# Fitting a helical minibinder to a KTSC domain

The starting design is an 83-residue minibinder that lays two of its helices across the strands and neighboring loops of a KTSC domain-containing protein from a Hyphomicrobiales bacterium. All the structures and binding effects here come from computation rather than experiment.

Target: MISLFLTALPALPGSGAERWYKCLVRASSHTGHYTFRIDAENCRVYWREIDTQMTVLFCRNGIMKALKPSALSNFDIVFFNMNTGQFYDYLSGVYDRGMCKRAERP

Starting design: FEAAYRAASPEGQAMARRMYRSYLIQLEIIDPFMGEDAARSGNRPPLSPQQEEDYQYFRRMIRLQFLAALRAHFAEEERKRRQ

Backbone model:
């Protein structure tokens, strides 16, 4: 008797390594919503809201630091800890902490 | 960096202080236990060797990038003074 449980493989294209995250940030004056597509294997971060592939400053074991678009210095960043879900957004003296969760493909 | 800091404009000094605070926050978020306030847990396990190695790697990278950014900041402050 051949097991039928082994025949139901979903189609898994190469995009299966990419994961979507939604991050919620509570700044002093607003609540920010960010959507990222992250490929941790290839250390790539895409910021959906501004349609930008970000420059990654380092990436290892679920910890990723990326340069914000149009950064005035190498210190205008987003920082992502996929192991804890913590997110950190720094822009020219403003610090916003937040949390990220896995999300469906938007 | 002390001499460069003292020579920077008040705005340049304020920016350097904000960069330092951001550096400290980045060290907090790489702590494997920080997000759960685990330092106050009575049963927190020690880091595994791999966790310790990764933690030191992240600390080193954050420090190096902070120092590089600070160096660039003070160089720009000096350039402004010569203008």
């Amino acid at each position: 008797m051949i097991s039928l449980f082994l025949t139901a493989l979903p189609a898994l294209p190469g995009s299966g390594a990419e994961r979507w995250y939604k991050c919620l940030v509570r700044a002093s004056s607003h609540t920010g919503h960010y959507t990222f597509r992250i490929d941790a294997e290839n250390c790539r971060v895409y910021w959906r809201e501004i349609d930008t592939q970000m420059t990654v400053l380092f990436c290892r074991n679920g910890i990723m630091k990326a340069l914000k678009p149009s950064a005035l210095s190498n210190f205008d960043i987003v920082f992502f800890n996929m192991n804890t879900g913590q997110f950190y957004d720094y822009l020219s003296g403003v610090y916003d902490r937040g949390m990220c969760k896995r999300a469906e493909r938007p | 960096f002390e001499a460069a800091y003292r020579a920077a404009s008040p705005e340049g000094q304020a920016m350097a202080r904000r960069m330092y605070r951001s550096y400290l926050i980045q060290l907090e978020i790489i702590d494997p236990f920080m997000g759960e306030d685990a330092a106050r847990s009575g049963n927190r396990p020690p880091l595994s060797p791999q966790q310790e190695e990764d933690y030191q790697y992240f600390r080193r990278m954050i420090r190096l990038q902070f120092l590089a950014a600070l160096r660039a900041h003070f160089a720009e402050e000096e350039r402004k003074r010569r203008q």

Binder helix 2 runs over the target's aromatic F75, F79, Y88, Y90 and Y95. Helix 4 covers target F58, with polar contacts to R60, N61 and K65. Each variant is built on, and compared with, the best design so far.

## 1. What do Q50N, D54A, I62V and Q65R do together?

These helix 4 mutations are predicted to destabilize the complex, and the variant has no reliable placement. Originally, binder Q50 grazes target N61, D54 bonds to R60 and N61, I62 touches F58 and F79, and Q65 hydrogen-bonds to K65 and the L57 backbone. Lost polar pairings could be responsible, but no single mutation can be blamed.

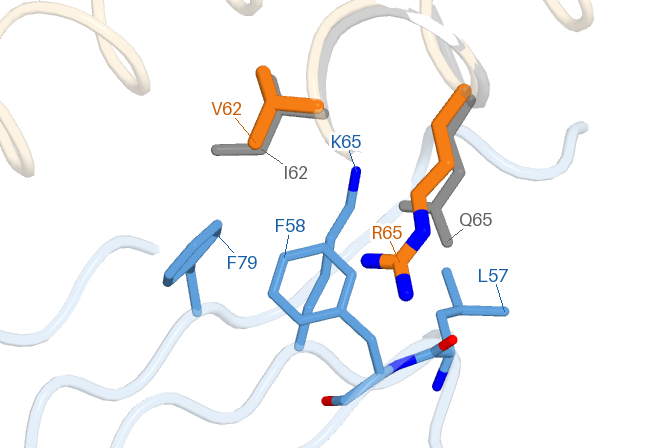
Q65R and I62V overlaid on the earlier pose near target L57, F58, K65 and F79, with old side chains gray, new ones orange and target residues blue. In every panel, a dashed line is a polar contact in that particular model; the discussion ignores those that don't recur across predictions.

## 2. How does I25Q fare?

It is predicted to be severely damaging, leaving the binder's position uncertain. Binder I25 rests against target Y88 and Y95. A polar amide is probably a poor substitute for a branched hydrocarbon against those rings.

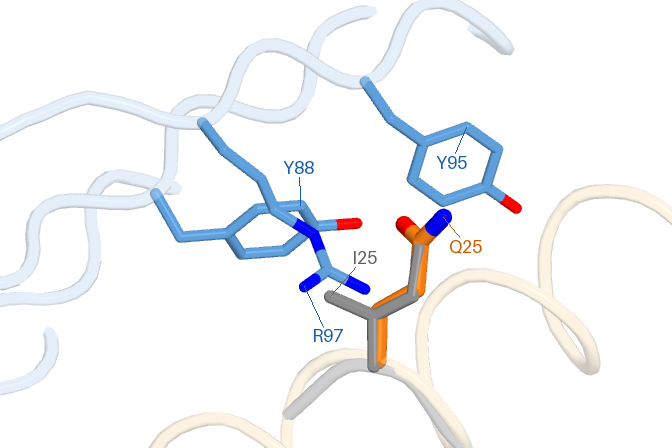
I25Q overlaid on the earlier pose, beside target Y88, Y95 and R97.

## 3. What about Q65R alone?

Q65R is predicted to destabilize the complex greatly, and no dependable pose emerges. The binder's glutamine lies against target F58 and bonds to the L57 backbone and K65. Arginine cannot accept a hydrogen bond from that lysine and would bring a like charge close, a plausible cause.

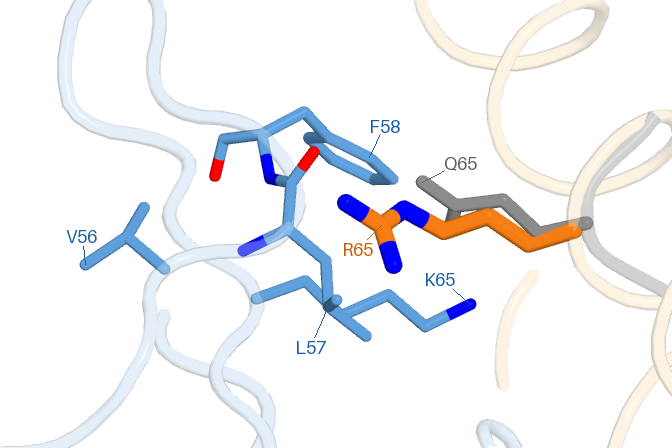
Q65R overlaid on the earlier pose, near target V56, L57, F58 and K65.

## 4. What follows from Y23K?

Heavy damage is predicted, with no clear docking position. Binder Y23 has no consistent target contact, so the contacts do not explain this. The tyrosine may support the binder's own fold.

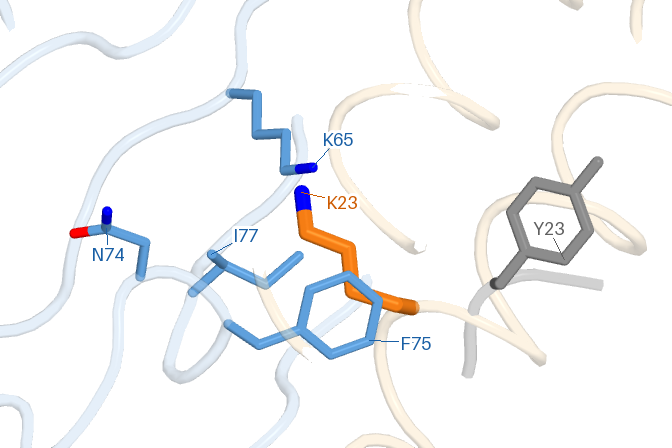
Y23K overlaid on the earlier pose, with target K65, N74, F75 and I77.

## 5. Does R21K make a difference?

R21K is predicted to stabilize the complex and is carried forward. The binder's lysine leans on target Y95 just as arginine did, while binder M15 newly reaches target S92 and G93. The benefit may come from a small adjustment of the helix.

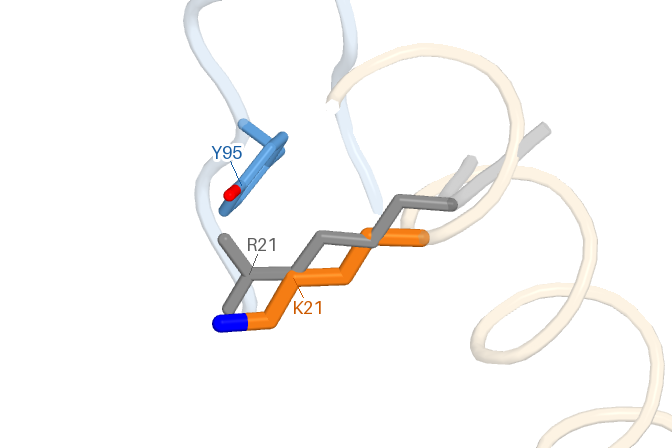
R21K beside target Y95.

## 6. Where does F33L lead?

This mutation is predicted to be highly advantageous, and it is kept. Binder F33 had no lasting target contact. In a shifted pose, L33 nestles among target I63, F79, N81 and Y88, with a backbone hydrogen bond to N81. Binder I25 gains target Y90 and G93, and I29 gains Y95, while binder M15 and R18 give up contacts with the S92–G93 loop. The smaller, nonplanar leucine seems to let helix 2 settle onto the strands.

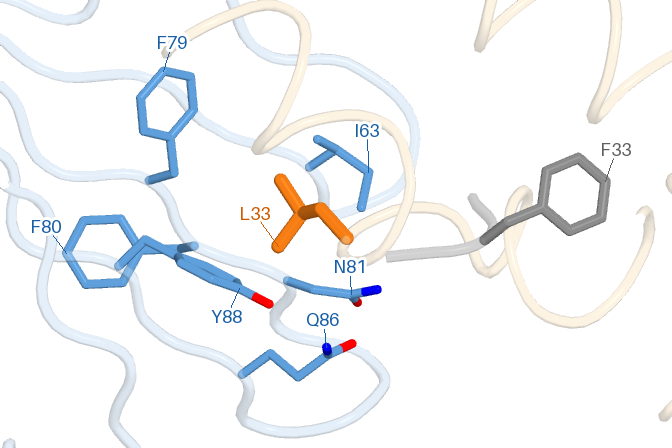
F33L, with the old binder overlaid on the new pose, among target I63, F79, F80, N81, Q86 and Y88.

## 7. How do M19I and L33M combine?

The pair is predicted to be damaging. Binder residue 19 still touches target F75, while M33 keeps the N81 bond but trades I63 for F80. Binder I25 loses target G93, and P32 loses a backbone bond to target Q86. Flexible methionine may seat the helix less well, though M19I could also contribute.

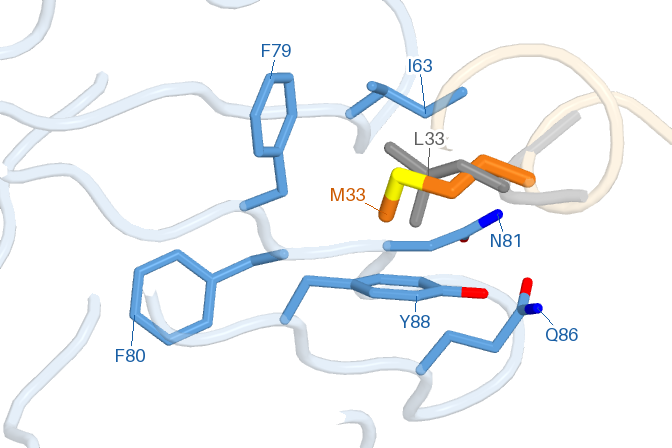
L33M among target I63, F79, F80, N81, Q86 and Y88.

## 8. What does M61Q change?

Predicted stability hardly moves, and the mutation is not kept. Glutamine lies against target F58 as the binder's methionine did, although binder I25 loses target G93. Side-chain length may matter more here than polarity.

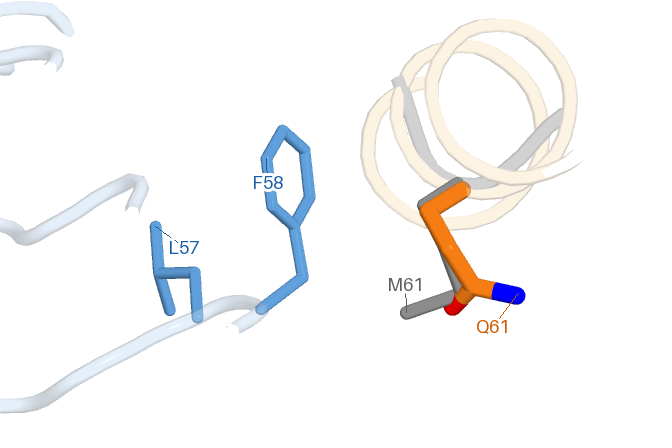
M61Q near target L57 and F58.

## 9. What comes of P32K and F58Y?

Together they are predicted to stabilize the complex, and both are adopted. Binder K32 exchanges proline's backbone bond to target Q86 for contact with Y88 and Y95. Binder Y58 retains its contacts with target F58, R60 and I63 and adds a hydrogen bond to the R60 backbone. Binder S22 and E28 also gain bonds to target Y90 and Y95, respectively. The new hydroxyl or the removal of a helix-straining proline could each help.

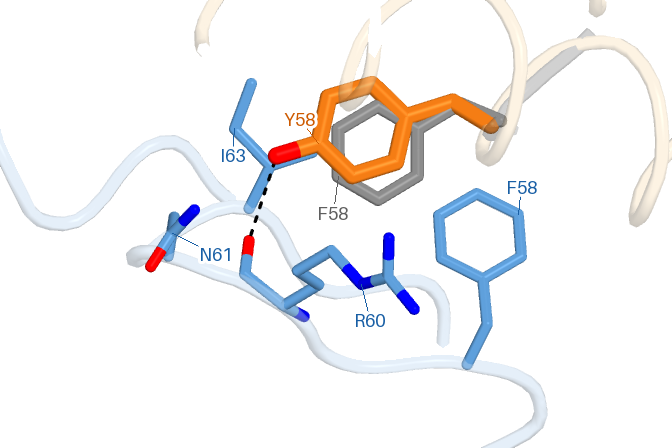
Binder F58Y beside target F58, R60, N61 and I63.

## 10. What happens with E28V, K32L, Y57W and Y58S?

The set is predicted to be tolerated, with no clear gain, so it is set aside. Binder V28 loses the hydrogen bond to target Y95, and S58 retains only target F58. Binder L32 and W57 keep their predecessors' partners, while L33 gains target F80 and N81 but loses I63. Gains and losses may cancel.

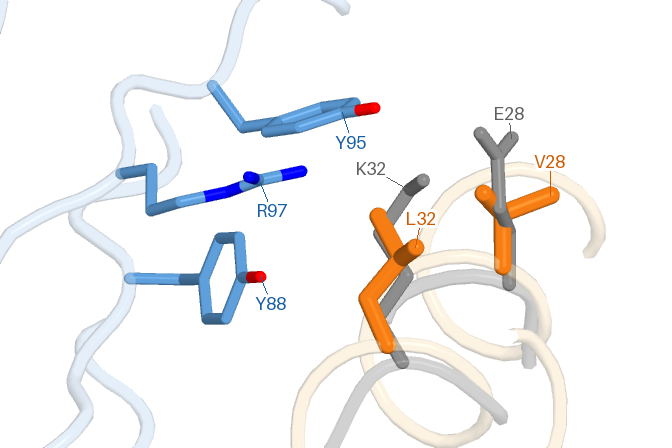
K32L and E28V near target Y88, Y95 and R97.

## 11. How does M61Q behave in this background?

Again it is predicted to be neutral and is not retained. Either binder side chain touches target F58, which suggests that methionine's sulfur is dispensable.

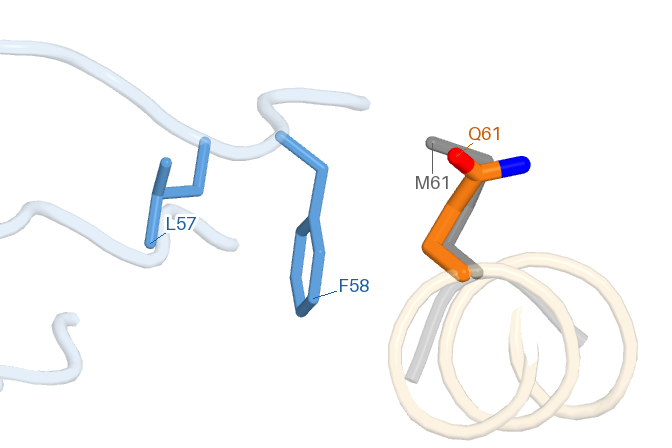
M61Q alongside target L57 and F58.

## 12. What is the effect of M19H, E36V, D37G and M61Q?

The combination is predicted to be advantageous, and all are carried forward. Binder H19 and Q61 preserve contact with target F75 and F58, respectively, and L33 regains target N81. In helix 3, V36 gives up a hydrogen bond to target Q86 and a salt bridge to R97, and G37 no longer touches T84. The contacts offer no clear explanation. Since M61Q alone was neutral, the other mutations probably contribute.

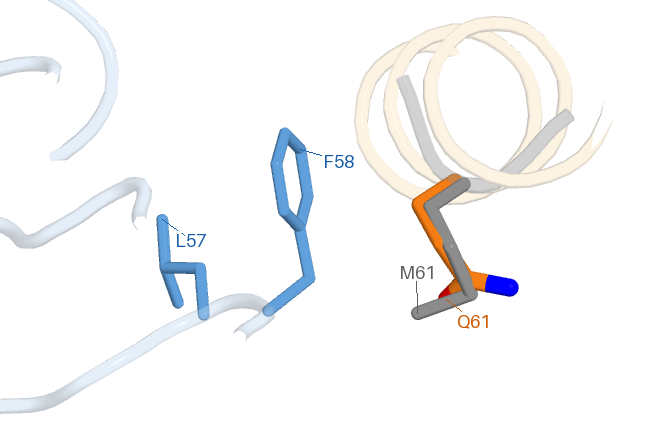
M61Q next to target L57 and F58.

## 13. Does K21T matter?

K21T is predicted to leave stability about the same and is not adopted. By now binder K21 only brushes target G93, and threonine makes no regular contact, so there seems little to lose.

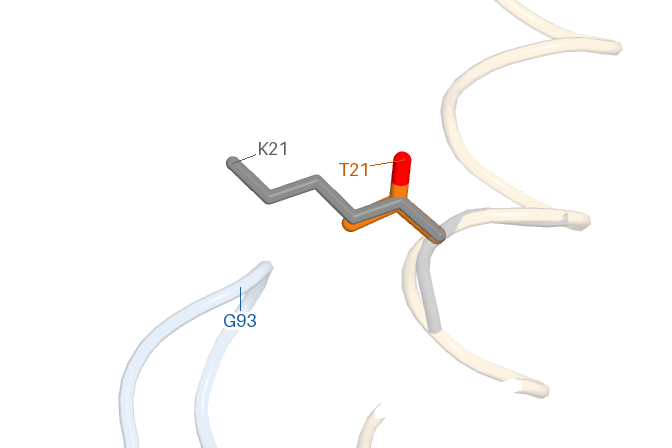
K21T near target G93.

## 14. What does R18L do?

The swap is predicted to be tolerated, without earning a place. Binder L18 keeps arginine's contact with target F75 but cannot make its hydrogen bond to S92. That bond appears optional.

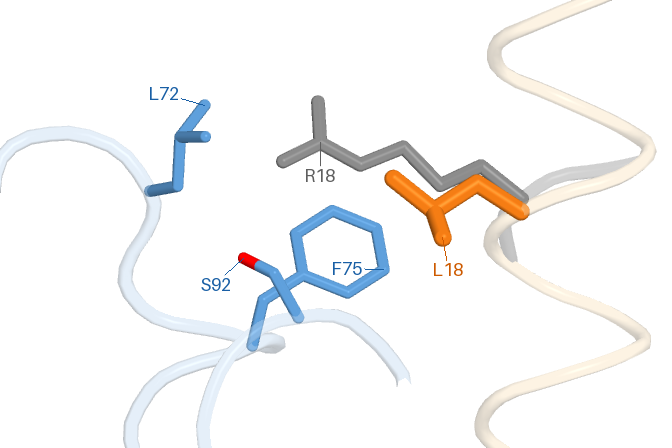
R18L with target L72, F75 and S92.

## 15. How do K32R, L33F, M34F and P49A play out?

They are predicted to destabilize the complex sharply. Binder R32 hydrogen-bonds to target Y95 but sits near the like-charged R97. F33 touches many target residues yet loses the backbone bond to N81. Binder F34 still meets target I63, and position 49 stays out of contact. Repulsion may contribute, and the earlier F33L result casts suspicion on the phenylalanine at 33.

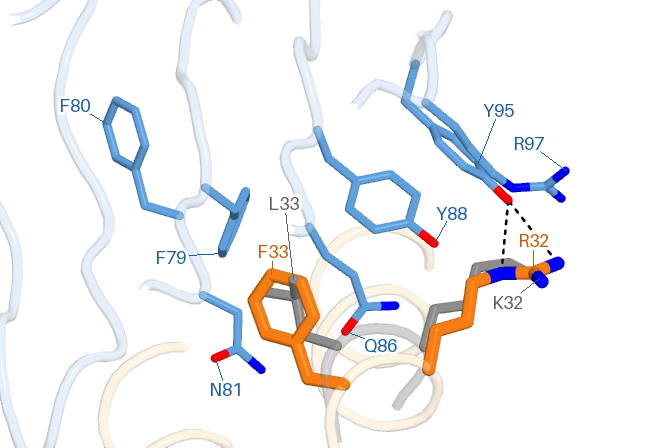
L33F and K32R among target F79, F80, N81, Q86, Y88, Y95 and R97.

## 16. What about R18M, Q26W, Y58E and A69F?

This group is predicted to be very damaging. Binder M18 loses target F75 and S92, and W26 abandons K65 and F79 for Y90. Binder E58 forms a salt bridge with target K65 but loses R60 and I63, while F69 lacks alanine's faint contact with N74. Bulky tryptophan or the buried charge may disturb the fit, but neither is isolated.

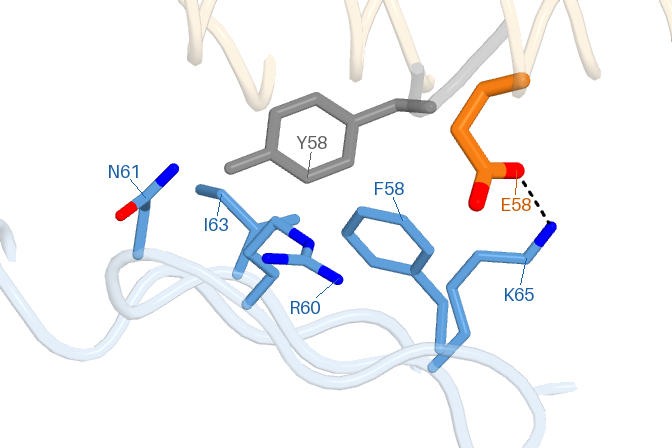
Y58E near target F58, R60, N61, I63 and K65.

## 17. What results from Q26G?

Little change in stability is predicted, and glutamine stays. Glycine drops the hydrogen bond to target K65 and only skims F79, which binder I30 and L33 also stop touching. The contacts do not show why these losses cost so little.

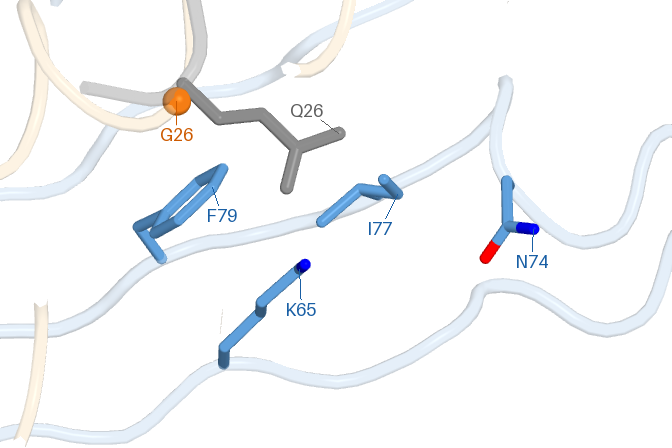
Q26G with target K65, N74, I77 and F79.

## 18. How does I62A fare?

I62A is predicted to be tolerated but brings no gain and is left out. The binder's alanine no longer reaches target F58, while binder Q65 gains contact with target L57. Other binder residues may cover F58 well enough.

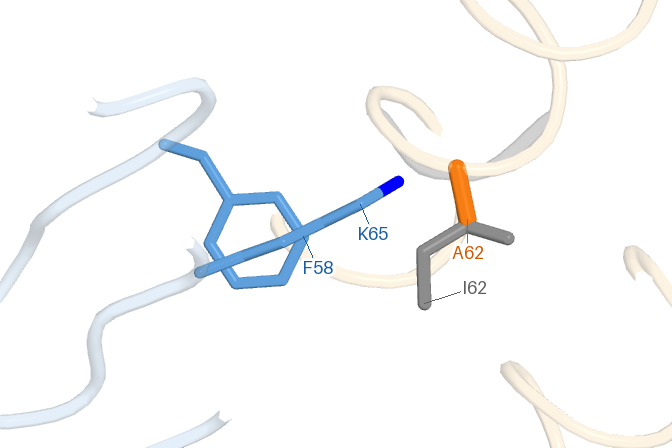
I62A near target F58 and K65.

## What does this target want?

The best design overall is variant 12, carrying M19H, R21K, P32K, F33L, E36V, D37G, F58Y and M61Q. Its modelled interface is confident, and its complex is predicted to be far more stable than the starting one.

Final design: FEAAYRAASPEGQAMARRHYKSYLIQLEIIDKLMGVGAARSGNRPPLSPQQEEDYQYYRRQIRLQFLAALRAHFAEEERKRRQ

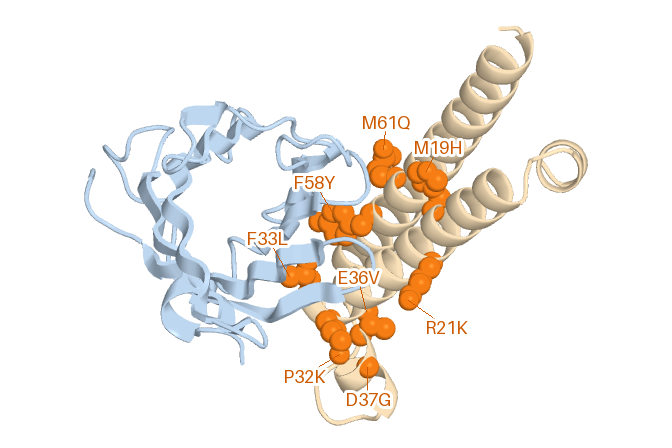
The final complex, with the target pale blue, the binder pale orange and side chains that differ from the start as orange spheres.

The predictions favor branched hydrophobic side chains along helix 2, facing target F79, Y88, Y90 and Y95. Binder L33 and I25 have the strongest evidence, with I29 lying between them. Around this core, the favored design has a long side chain at binder 32, tyrosine at 58 against target F58 and R60, and glutamine at 65 bonding to target K65 and the L57 backbone.

Binder positions 18, 21, 26, 61 and 62 each accept at least one substitution at little predicted cost. The predictions argue against glutamine at 25, phenylalanine at 33 and arginine at 65. They also argue against lysine at 23, even though the tyrosine there makes no lasting contact with the target.